# Replacements in an antibody Fv against thioredoxin

The target was thioredoxin from Buchnera aphidicola.

Target sequence: MKKNFKNLTDENFKKYILNSKKNYILVDFWASWCAPCQALSLVLEDIYNEYKKKLKIVKVDIEKNSKTVLKYSIQSIPTLILFKNNKILDKNVGSSTKEKLKLFLNQHIK

Starting Fv, numbered sequentially along each chain: VH: QVQLVQSGAEVKKPGASVKVSCKAFGYTFTDHTMHWVRQAPGQGLEWVGWISPYAGITNYAQKFQGRVTMTRDTSISTAYMELSRLRSDDTAVYYCARLSRSYGAFDIWGQGTMVTVSS VL: DIQMTQSPSSVSASVGDRVTIACRASESELSQKNWYQQRPGKAPQLLIYAASSLASGVPSRFSGSGSGTDFTLTINSLQPEDFATYYCQQAGVLTFTFGGGTKLEIK

Predicted complex (target, then binder):
Amino acid sequence: MKKNFKNLTDENFKKYILNSKKNYILVDFWASWCAPCQALSLVLEDIYNEYKKKLKIVKVDIEKNSKTVLKYSIQSIPTLILFKNNKILDKNVGSSTKEKLKLFLNQHIK
Amino acid sequence: QVQLVQSGAEVKKPGASVKVSCKAFGYTFTDHTMHWVRQAPGQGLEWVGWISPYAGITNYAQKFQGRVTMTRDTSISTAYMELSRLRSDDTAVYYCARLSRSYGAFDIWGQGTMVTVSS
Amino acid sequence: DIQMTQSPSSVSASVGDRVTIACRASESELSQKNWYQQRPGKAPQLLIYAASSLASGVPSRFSGSGSGTDFTLTINSLQPEDFATYYCQQAGVLTFTFGGGTKLEIK
């Protein structure tokens, strides 16, 4: 069984990011037609348990959330943005292996 | 049946504005971005911009910034494109097209609206 | 903006021929690459999405391939209805760009 990550909307995105005091937040920008997005989602499910004490993983459907897409200038998908304390820490554009994703996260999550 | 139906042909003078409509049938209008594409006689396809019907959020090709306005009326499942300060090289067929959630491509196109700009 | 360069601009061919049309993006992006067919006097129709996937109802004589900046559309064993103009497209998240088109004419 696969973990279903919460989908944020244009209406709740900002509040969610602001209210996450002690957690890092990884936002996965995706679309249903995007095969690399589905592959990345599986990688995220594989690593979730290793990081869940410090990390929340959430998704934004680019087809339904154009305000958020424009605000963060999402040019292609999949795109991951890592937040902490309402600030962007890092950004990953494109697909990623499990190993590359863990390196990306470990640069910031201590 | 899924389809997009556009308003009829328009003849305009330079400096005028034109507003083309595109009514959606057979699908949830707010689930798909609506795109506008134009084609001058004998020329290729040129992307104009998109509107997200849910919130009315738009993004335009740089060439059209400041002259194009895209709107929608969700109560009648209709998108609009208005082009202002028309000039003769705006003469084209204007298409609306839906971005498919399944394909990430324009799977349904309107029949096109001919806009002729002549003095 | 990304530019899409499509070649050739026109090609003459006979029924039964194999034709290949090329498309090059100015940048290597993780955007989707699509192909459209436009018959004279008609709106474009989707042929191929995601570089190589056939849209519903598209005959198997059409195929697409490519990665990075270079993409091709191949039509095997041309049929009379295939004489049309073909457009490649970069479908990003924010911006979308068409190639200049390739007109396929009867020899």

All structures and binding effects here were computed, and would need experiments to confirm them.

## 1. VH N59E

VH N59E was predicted to destabilize the complex relative to the starting Fv, which remained the reference (the best design so far). VH Asn59, in CDR-H2, had only grazed target Leu70, and with glutamate the Fv could not be placed reliably. A charge beside that nonpolar side chain may have been costly, although so faint a contact explained little.

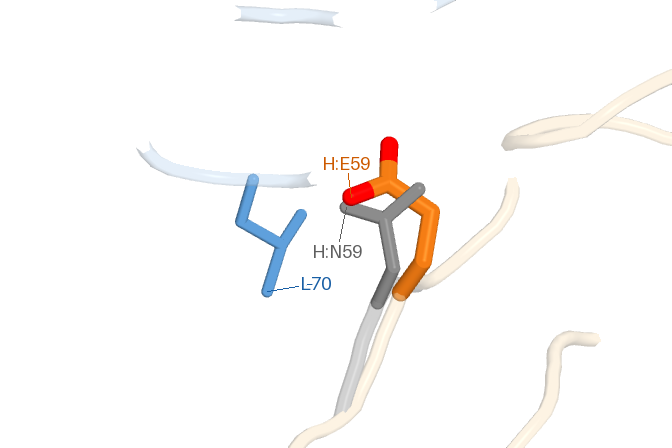
VH N59E beside target Leu70, with the old side chain in gray, the new one in orange and the target in blue. The close-ups each come from a single predicted structure, whose polar contacts are dashed; the text counts only contacts that most of the models share.

## 2. VL Q32E/L94M

Predicted affinity decreased with VL Q32E/L94M. In the reference, VL Gln32 in CDR-L1 lay against target Trp33, and VL Leu94 in CDR-L3 rested on target Leu70, Ser73 and Ile74. The variant had no dependable binding geometry. Either a charge against the indole ring or the greater flexibility of methionine could have been responsible.

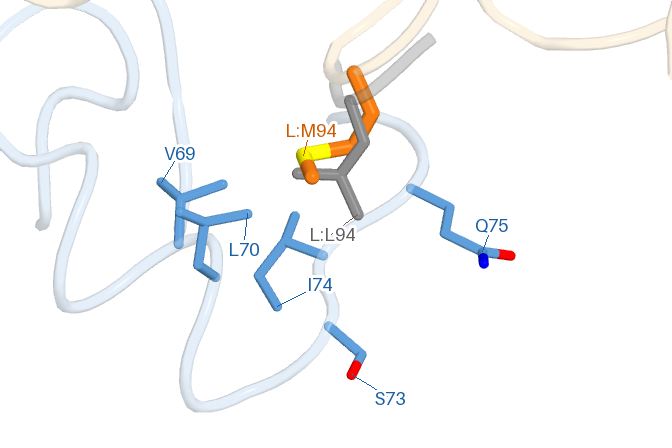
VL L94M with target Val69, Leu70, Ser73, Ile74 and Gln75.

## 3. VH R101E/VL G92S

The pair VH R101E/VL G92S was predicted to destabilize the complex. VH Arg101, in CDR-H3, had formed a salt bridge with target Asp61 and a backbone hydrogen bond to Ser32, while lying against Glu63 and the like-charged Lys64. VL Gly92, in CDR-L3, had just brushed target Gln75. The new contacts were uncertain. Glutamate may have been repelled by the target's nearby acids, but its effect was not separated from that of the serine.

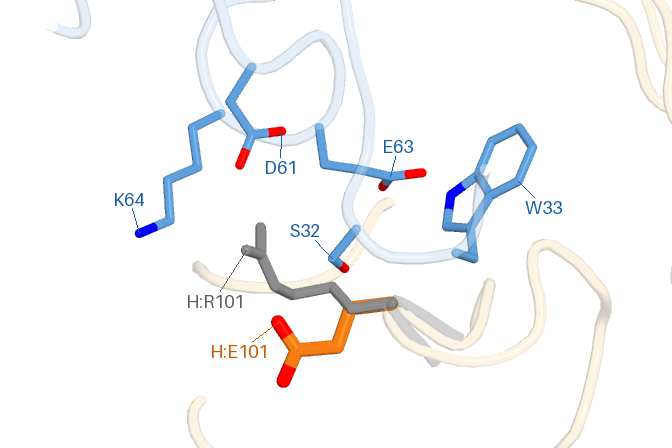
VH R101E laid onto the reference pose, near target Ser32, Asp61, Glu63 and Lys64.

## 4. VH G104V

With VH G104V, predicted affinity decreased. VH Gly104 in CDR-H3 had made only marginal contact with target Trp33, and the valine design did not settle into a trustworthy pose. Valine branches close to the backbone, so it may have crowded the site or restricted a loop shape that glycine allowed.

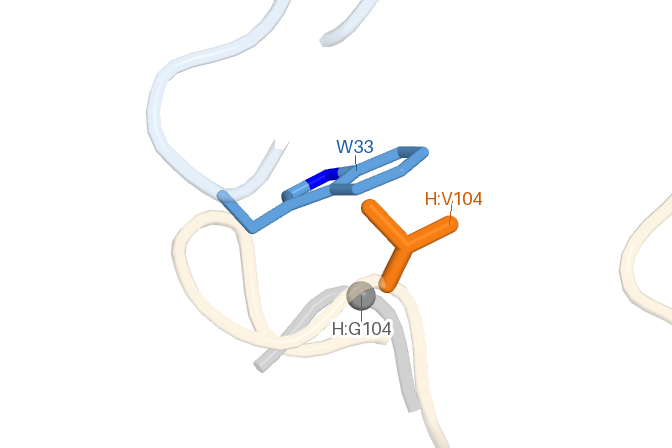
VH G104V superimposed on the reference pose beside target Trp33.

## 5. VH T33Y/R101W

VH T33Y/R101W was predicted to make the complex less stable. VH Thr33 in CDR-H1 had no persistent target contact, whereas VH Arg101 had engaged target Ser32, Asp61, Glu63 and Lys64. No reliable arrangement emerged for the variant. Added aromatic bulk may have suited this polar surface poorly, though neither replacement was tested alone.

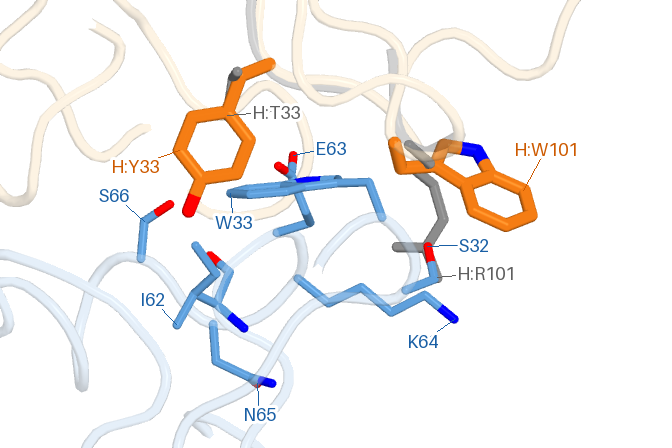
VH T33Y/R101W laid onto the reference pose, with target Ser32, Trp33 and Ile62 through Ser66.

## 6. VL L94N

The replacement VL L94N decreased predicted affinity. Leucine had fitted against target Leu70, Ser73 and Ile74, while asparagine left the binding mode unresolved. The two side chains are broadly similar in shape, which suggested that this largely nonpolar patch preferred a hydrocarbon to an amide needing hydrogen-bond partners.

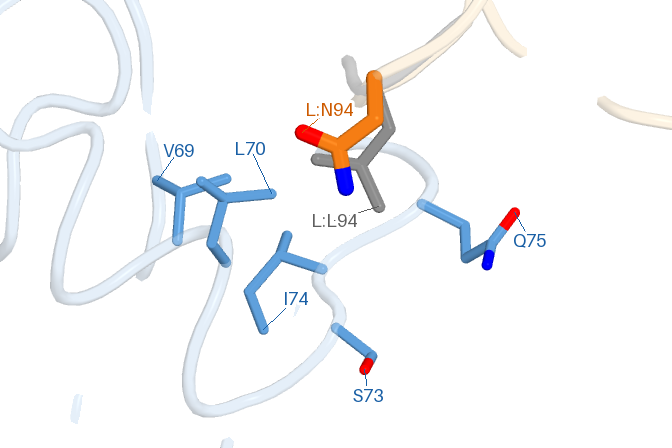
VL L94N overlaid on the reference pose, near target Leu70, Ser73 and Ile74.

## 7. VH G104A/VL S31D

Together, VH G104A/VL S31D were predicted to destabilize the complex. VH Gly104 had scarcely reached target Trp33, and VL Ser31 in CDR-L1 had only skimmed target Ser76. The variant could not be positioned with confidence, and those light original contacts did not explain the result.

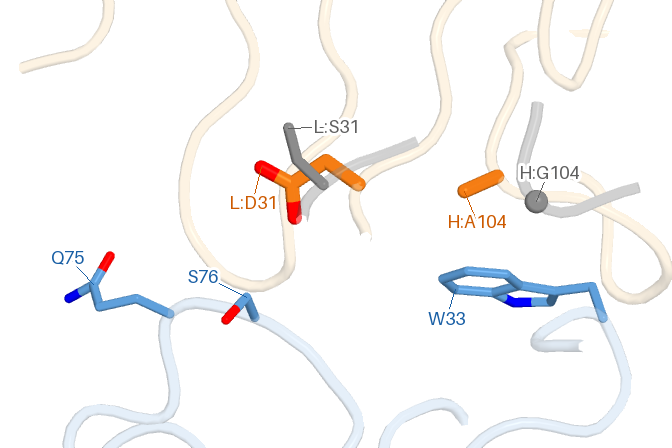
VH G104A/VL S31D with target Trp33, Gln75 and Ser76.

## 8. VH R101N

Predicted affinity fell with VH R101N. Asparagine is neutral and much shorter than arginine, so it could not reproduce the salt bridge to target Asp61 and probably had less reach toward Glu63 and Lys64. Its own contacts could not be established, but this single replacement supported keeping arginine.

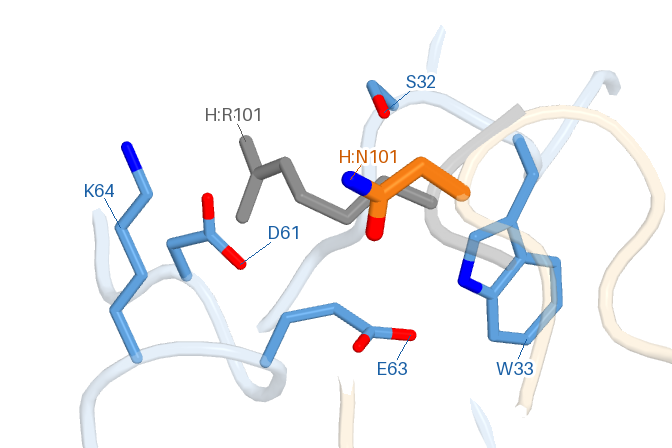
VH R101N with target Ser32, Trp33, Asp61, Glu63 and Lys64.

## 9. VH I57V/G104H

VH I57V/G104H was predicted to stabilize the complex greatly, and this design became the reference. VH His104 packed against target Trp33, which glycine had hardly reached, and hydrogen-bonded to Glu63. An imidazole ring offers both a flat face and a hydrogen-bond donor, a plausible match for neighboring aromatic and acidic residues.

In CDR-H2, VH Ile57 had covered target Ser66, Lys67 and Leu70, whereas valine retained only Ser66. VH Ser52 also lost its hydrogen bond to target Ser66, and VH Arg101 lost its bonds to target Ser32 and Asp61. Histidine seemed the likelier source of the gain, but this design alone could not establish that.

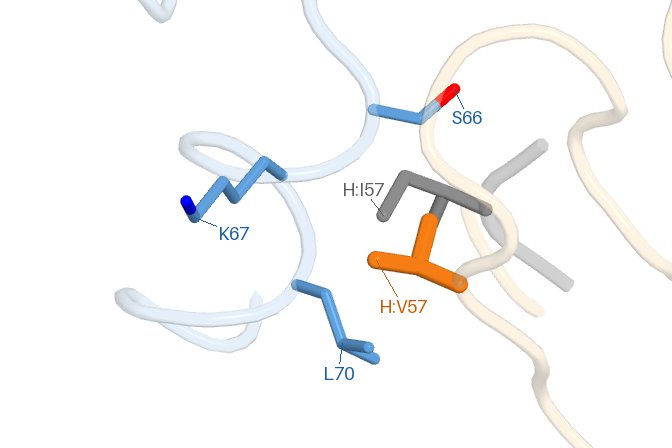
VH I57V with target Ser66, Lys67 and Leu70.

## 10. VL L30Y

Predicted affinity increased with VL L30Y, which was carried forward. In the reference, VL Leu30 in CDR-L1 had touched target Pro36 and Gly94. Tyrosine lay against target Trp33, Cys34 and Pro36 and formed a hydrogen bond to the Trp33 backbone. The gain probably came from pairing a broad ring with a polar group, both of which leucine lacks.

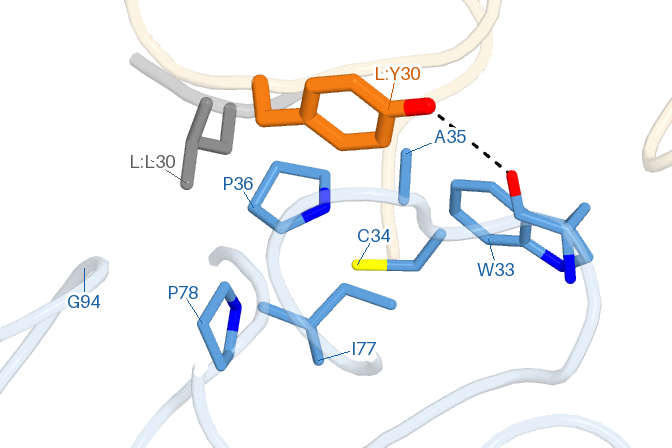
VL L30Y with target residues including Trp33, Cys34, Pro36 and Gly94.

## 11. VH H104G

Restoring glycine through VH H104G sharply decreased predicted affinity. Histidine's packing against target Trp33 and Glu63 and its hydrogen bond to Glu63 gave way to a faint touch on Trp33. Elsewhere, VH Tyr54 let go of target Glu11, and VL Tyr30 lost its bond to the target backbone.

New contacts, from VL Tyr30 to target Gly94 and between the backbones of VL Val93 and target Gln75, evidently did not compensate. Because VH Val57 stayed in place, this design isolated a large contribution from VH His104.

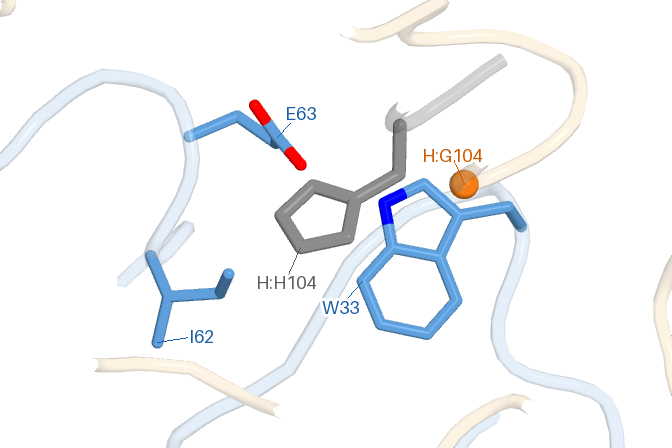
VH H104G with target Trp33, Ile62 and Glu63.

## 12. VL Q32V/V93D

VL Q32V/V93D was predicted to destabilize the complex severely. VL Val93 in CDR-L3 had nestled among target Ile62, Ile74, Gln75, Ser76 and Ile77, while VL Gln32 had leaned on target Trp33. The variant gave no credible bound arrangement. Burying aspartate among isoleucines was a likely penalty, although losing the glutamine may have added to it.

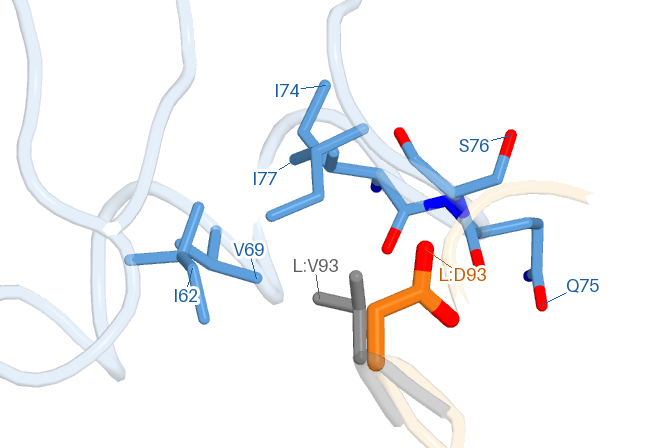
VL V93D laid onto the reference pose, among target Ile62, Val69 and Ile74 through Ile77.

## 13. VH W50S/VL Y30A

For VH W50S/VL Y30A, the decrease in predicted affinity was large. VH Trp50 in CDR-H2 had rested on target Ser66, but serine made no lasting contact. VL Ala30 only brushed target Trp33, Cys34 and Ile77, without tyrosine's packing or hydrogen bond. VH Ser52 gained a hydrogen bond to target Ser66, while VH Tyr54 and Asn59 lost their packing on target Glu11 and Leu70, respectively. Removing both rings probably left too little surface in contact.

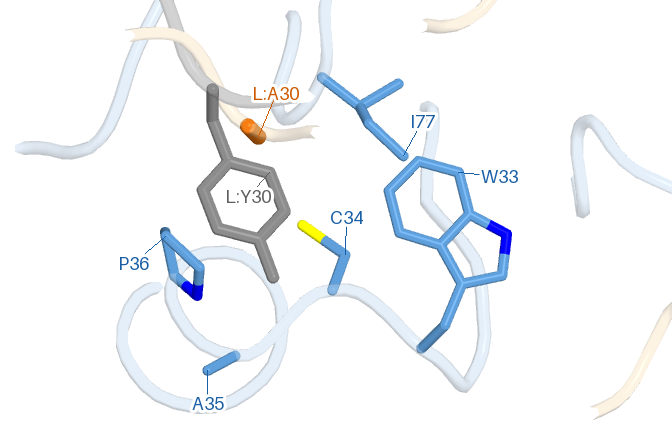
VL Y30A with target Trp33, Cys34, Ala35, Pro36 and Ile77.

## 14. VH V57K/R101N

The combination VH V57K/R101N was predicted to destabilize the complex strongly. In the reference, VH Val57 had contacted target Ser66, Lys67 and Leu70, and VH Arg101 had lain along target Glu63 and Lys64. The Fv now adopted a different pose, with VH Lys57 against target Trp33 and salt-bridged to Glu63, and VH Asn101 grazing target Pro36. The new salt bridge apparently could not make up for abandoning the earlier fit.

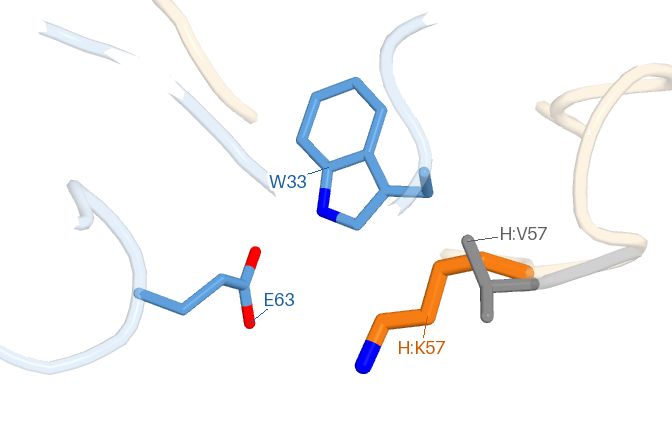
VH V57K near target Trp33 and Glu63, with the old binder laid onto the new pose.

## 15. VL V93H

Predicted affinity dropped steeply with VL V93H. Valine had occupied the site lined by target Ile62, Ile74 and Ile77, and histidine yielded no well-defined pose. The ring was probably too large or too polar there. Like design 12, this pointed to a preference for a compact, nonpolar side chain.

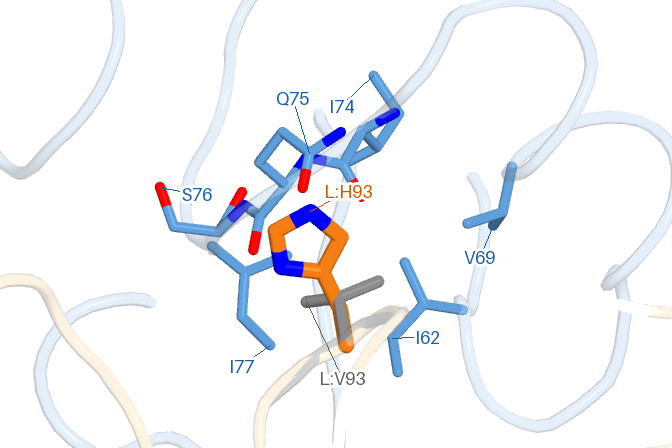
VL V93H superimposed on the reference pose, with target Ile62, Val69 and Ile74 through Ile77.

## 16. VH W50T

VH W50T was predicted to destabilize the complex. Threonine did not maintain tryptophan's contact with target Ser66, VH Tyr54 disengaged from target Glu11, and VH Asn59 from target Leu70. Contacts appeared elsewhere, including a hydrogen bond from VH His104 to target Trp33 and packing of VL Glu29 on target Ser76. The indole may therefore have helped seat CDR-H2 as a whole.

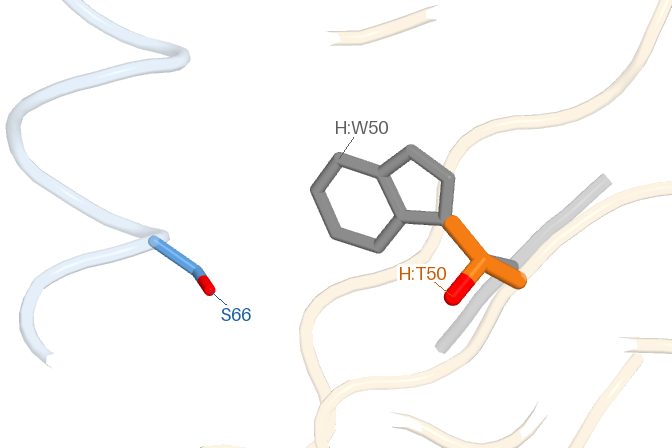
VH W50T beside target Ser66.

## 17. VH L99I/VL L94F

With VH L99I/VL L94F, predicted affinity decreased greatly. VH Leu99 in CDR-H3 had lightly touched target Glu63, and isoleucine held no steady contact. VL Phe94 kept leucine's partners and added target Val69 and Gln75. As in design 16, VH His104 and VL Glu29 gained contacts while VH Tyr54 and Asn59 lost theirs. The larger ring may have shifted the Fv at the expense of CDR-H2, but the isoleucine could also have altered CDR-H3.

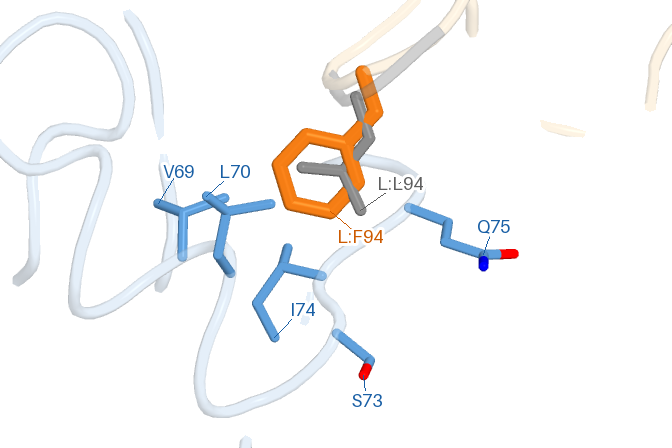
VL L94F with target Val69, Leu70, Ser73, Ile74 and Gln75.

## 18. VH S52D

VH S52D was predicted to stabilize the complex and was kept. VH Ser52 in CDR-H2 had been only loosely in touch with target Ser66, whereas aspartate packed against it and formed a hydrogen bond. VL Leu94 also gained contact with target Val69. The longer reach of aspartate and its strong acceptor oxygens probably made it a better partner for the target serine.

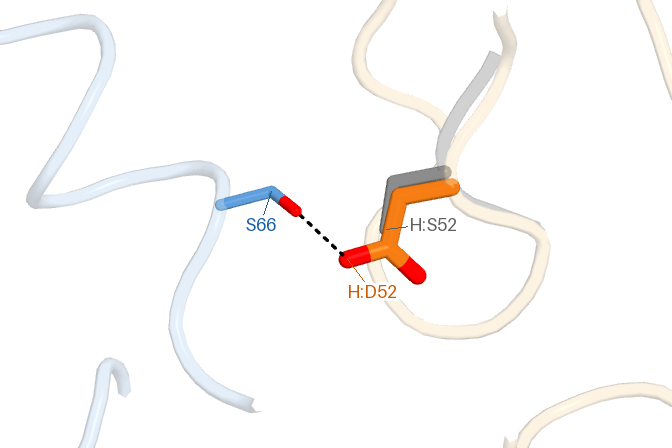
VH S52D beside target Ser66.

## What the predictions favor

Design 18 was the best overall. It carried VH S52D/I57V/G104H and VL L30Y, had a confidently modelled interface, and far exceeded the starting Fv in predicted affinity.

Final sequence: VH: QVQLVQSGAEVKKPGASVKVSCKAFGYTFTDHTMHWVRQAPGQGLEWVGWIDPYAGVTNYAQKFQGRVTMTRDTSISTAYMELSRLRSDDTAVYYCARLSRSYHAFDIWGQGTMVTVSS VL: DIQMTQSPSSVSASVGDRVTIACRASESEYSQKNWYQQRPGKAPQLLIYAASSLASGVPSRFSGSGSGTDFTLTINSLQPEDFATYYCQQAGVLTFTFGGGTKLEIK

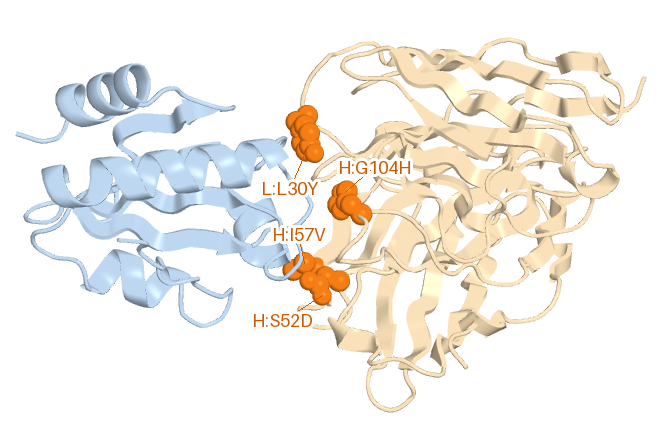
The whole final complex, with the target in pale blue, the Fv in pale orange and side chains that differ from the start as orange spheres.

Around target Trp33, the predictions favor rings that can also hydrogen-bond: histidine at VH 104, reaching target Glu63, and tyrosine at VL 30, reaching the target backbone. VL Gln32 adds packing there, though it was never replaced alone. Against target Ile62, Leu70, Ile74 and Ile77, they favor modestly sized aliphatic side chains, namely VL Val93 and Leu94.

Near target Ser66, they favor a large aromatic at VH 50 and an acceptor such as aspartate at VH 52. VH Val57 and Asn59 pack alongside, and VH Tyr54 reaches target Glu11, although valine's own benefit was never isolated. Arginine remains the preferred residue at VH 101, along target Glu63 and Lys64.

The predictions argue against polar side chains at VL 93 and 94, glutamate at VH 59, glycine or valine at VH 104, and shortening VH Trp50 or Arg101. They also argue against pursuing an extra local contact when it comes with a shifted pose or a loosened CDR-H2.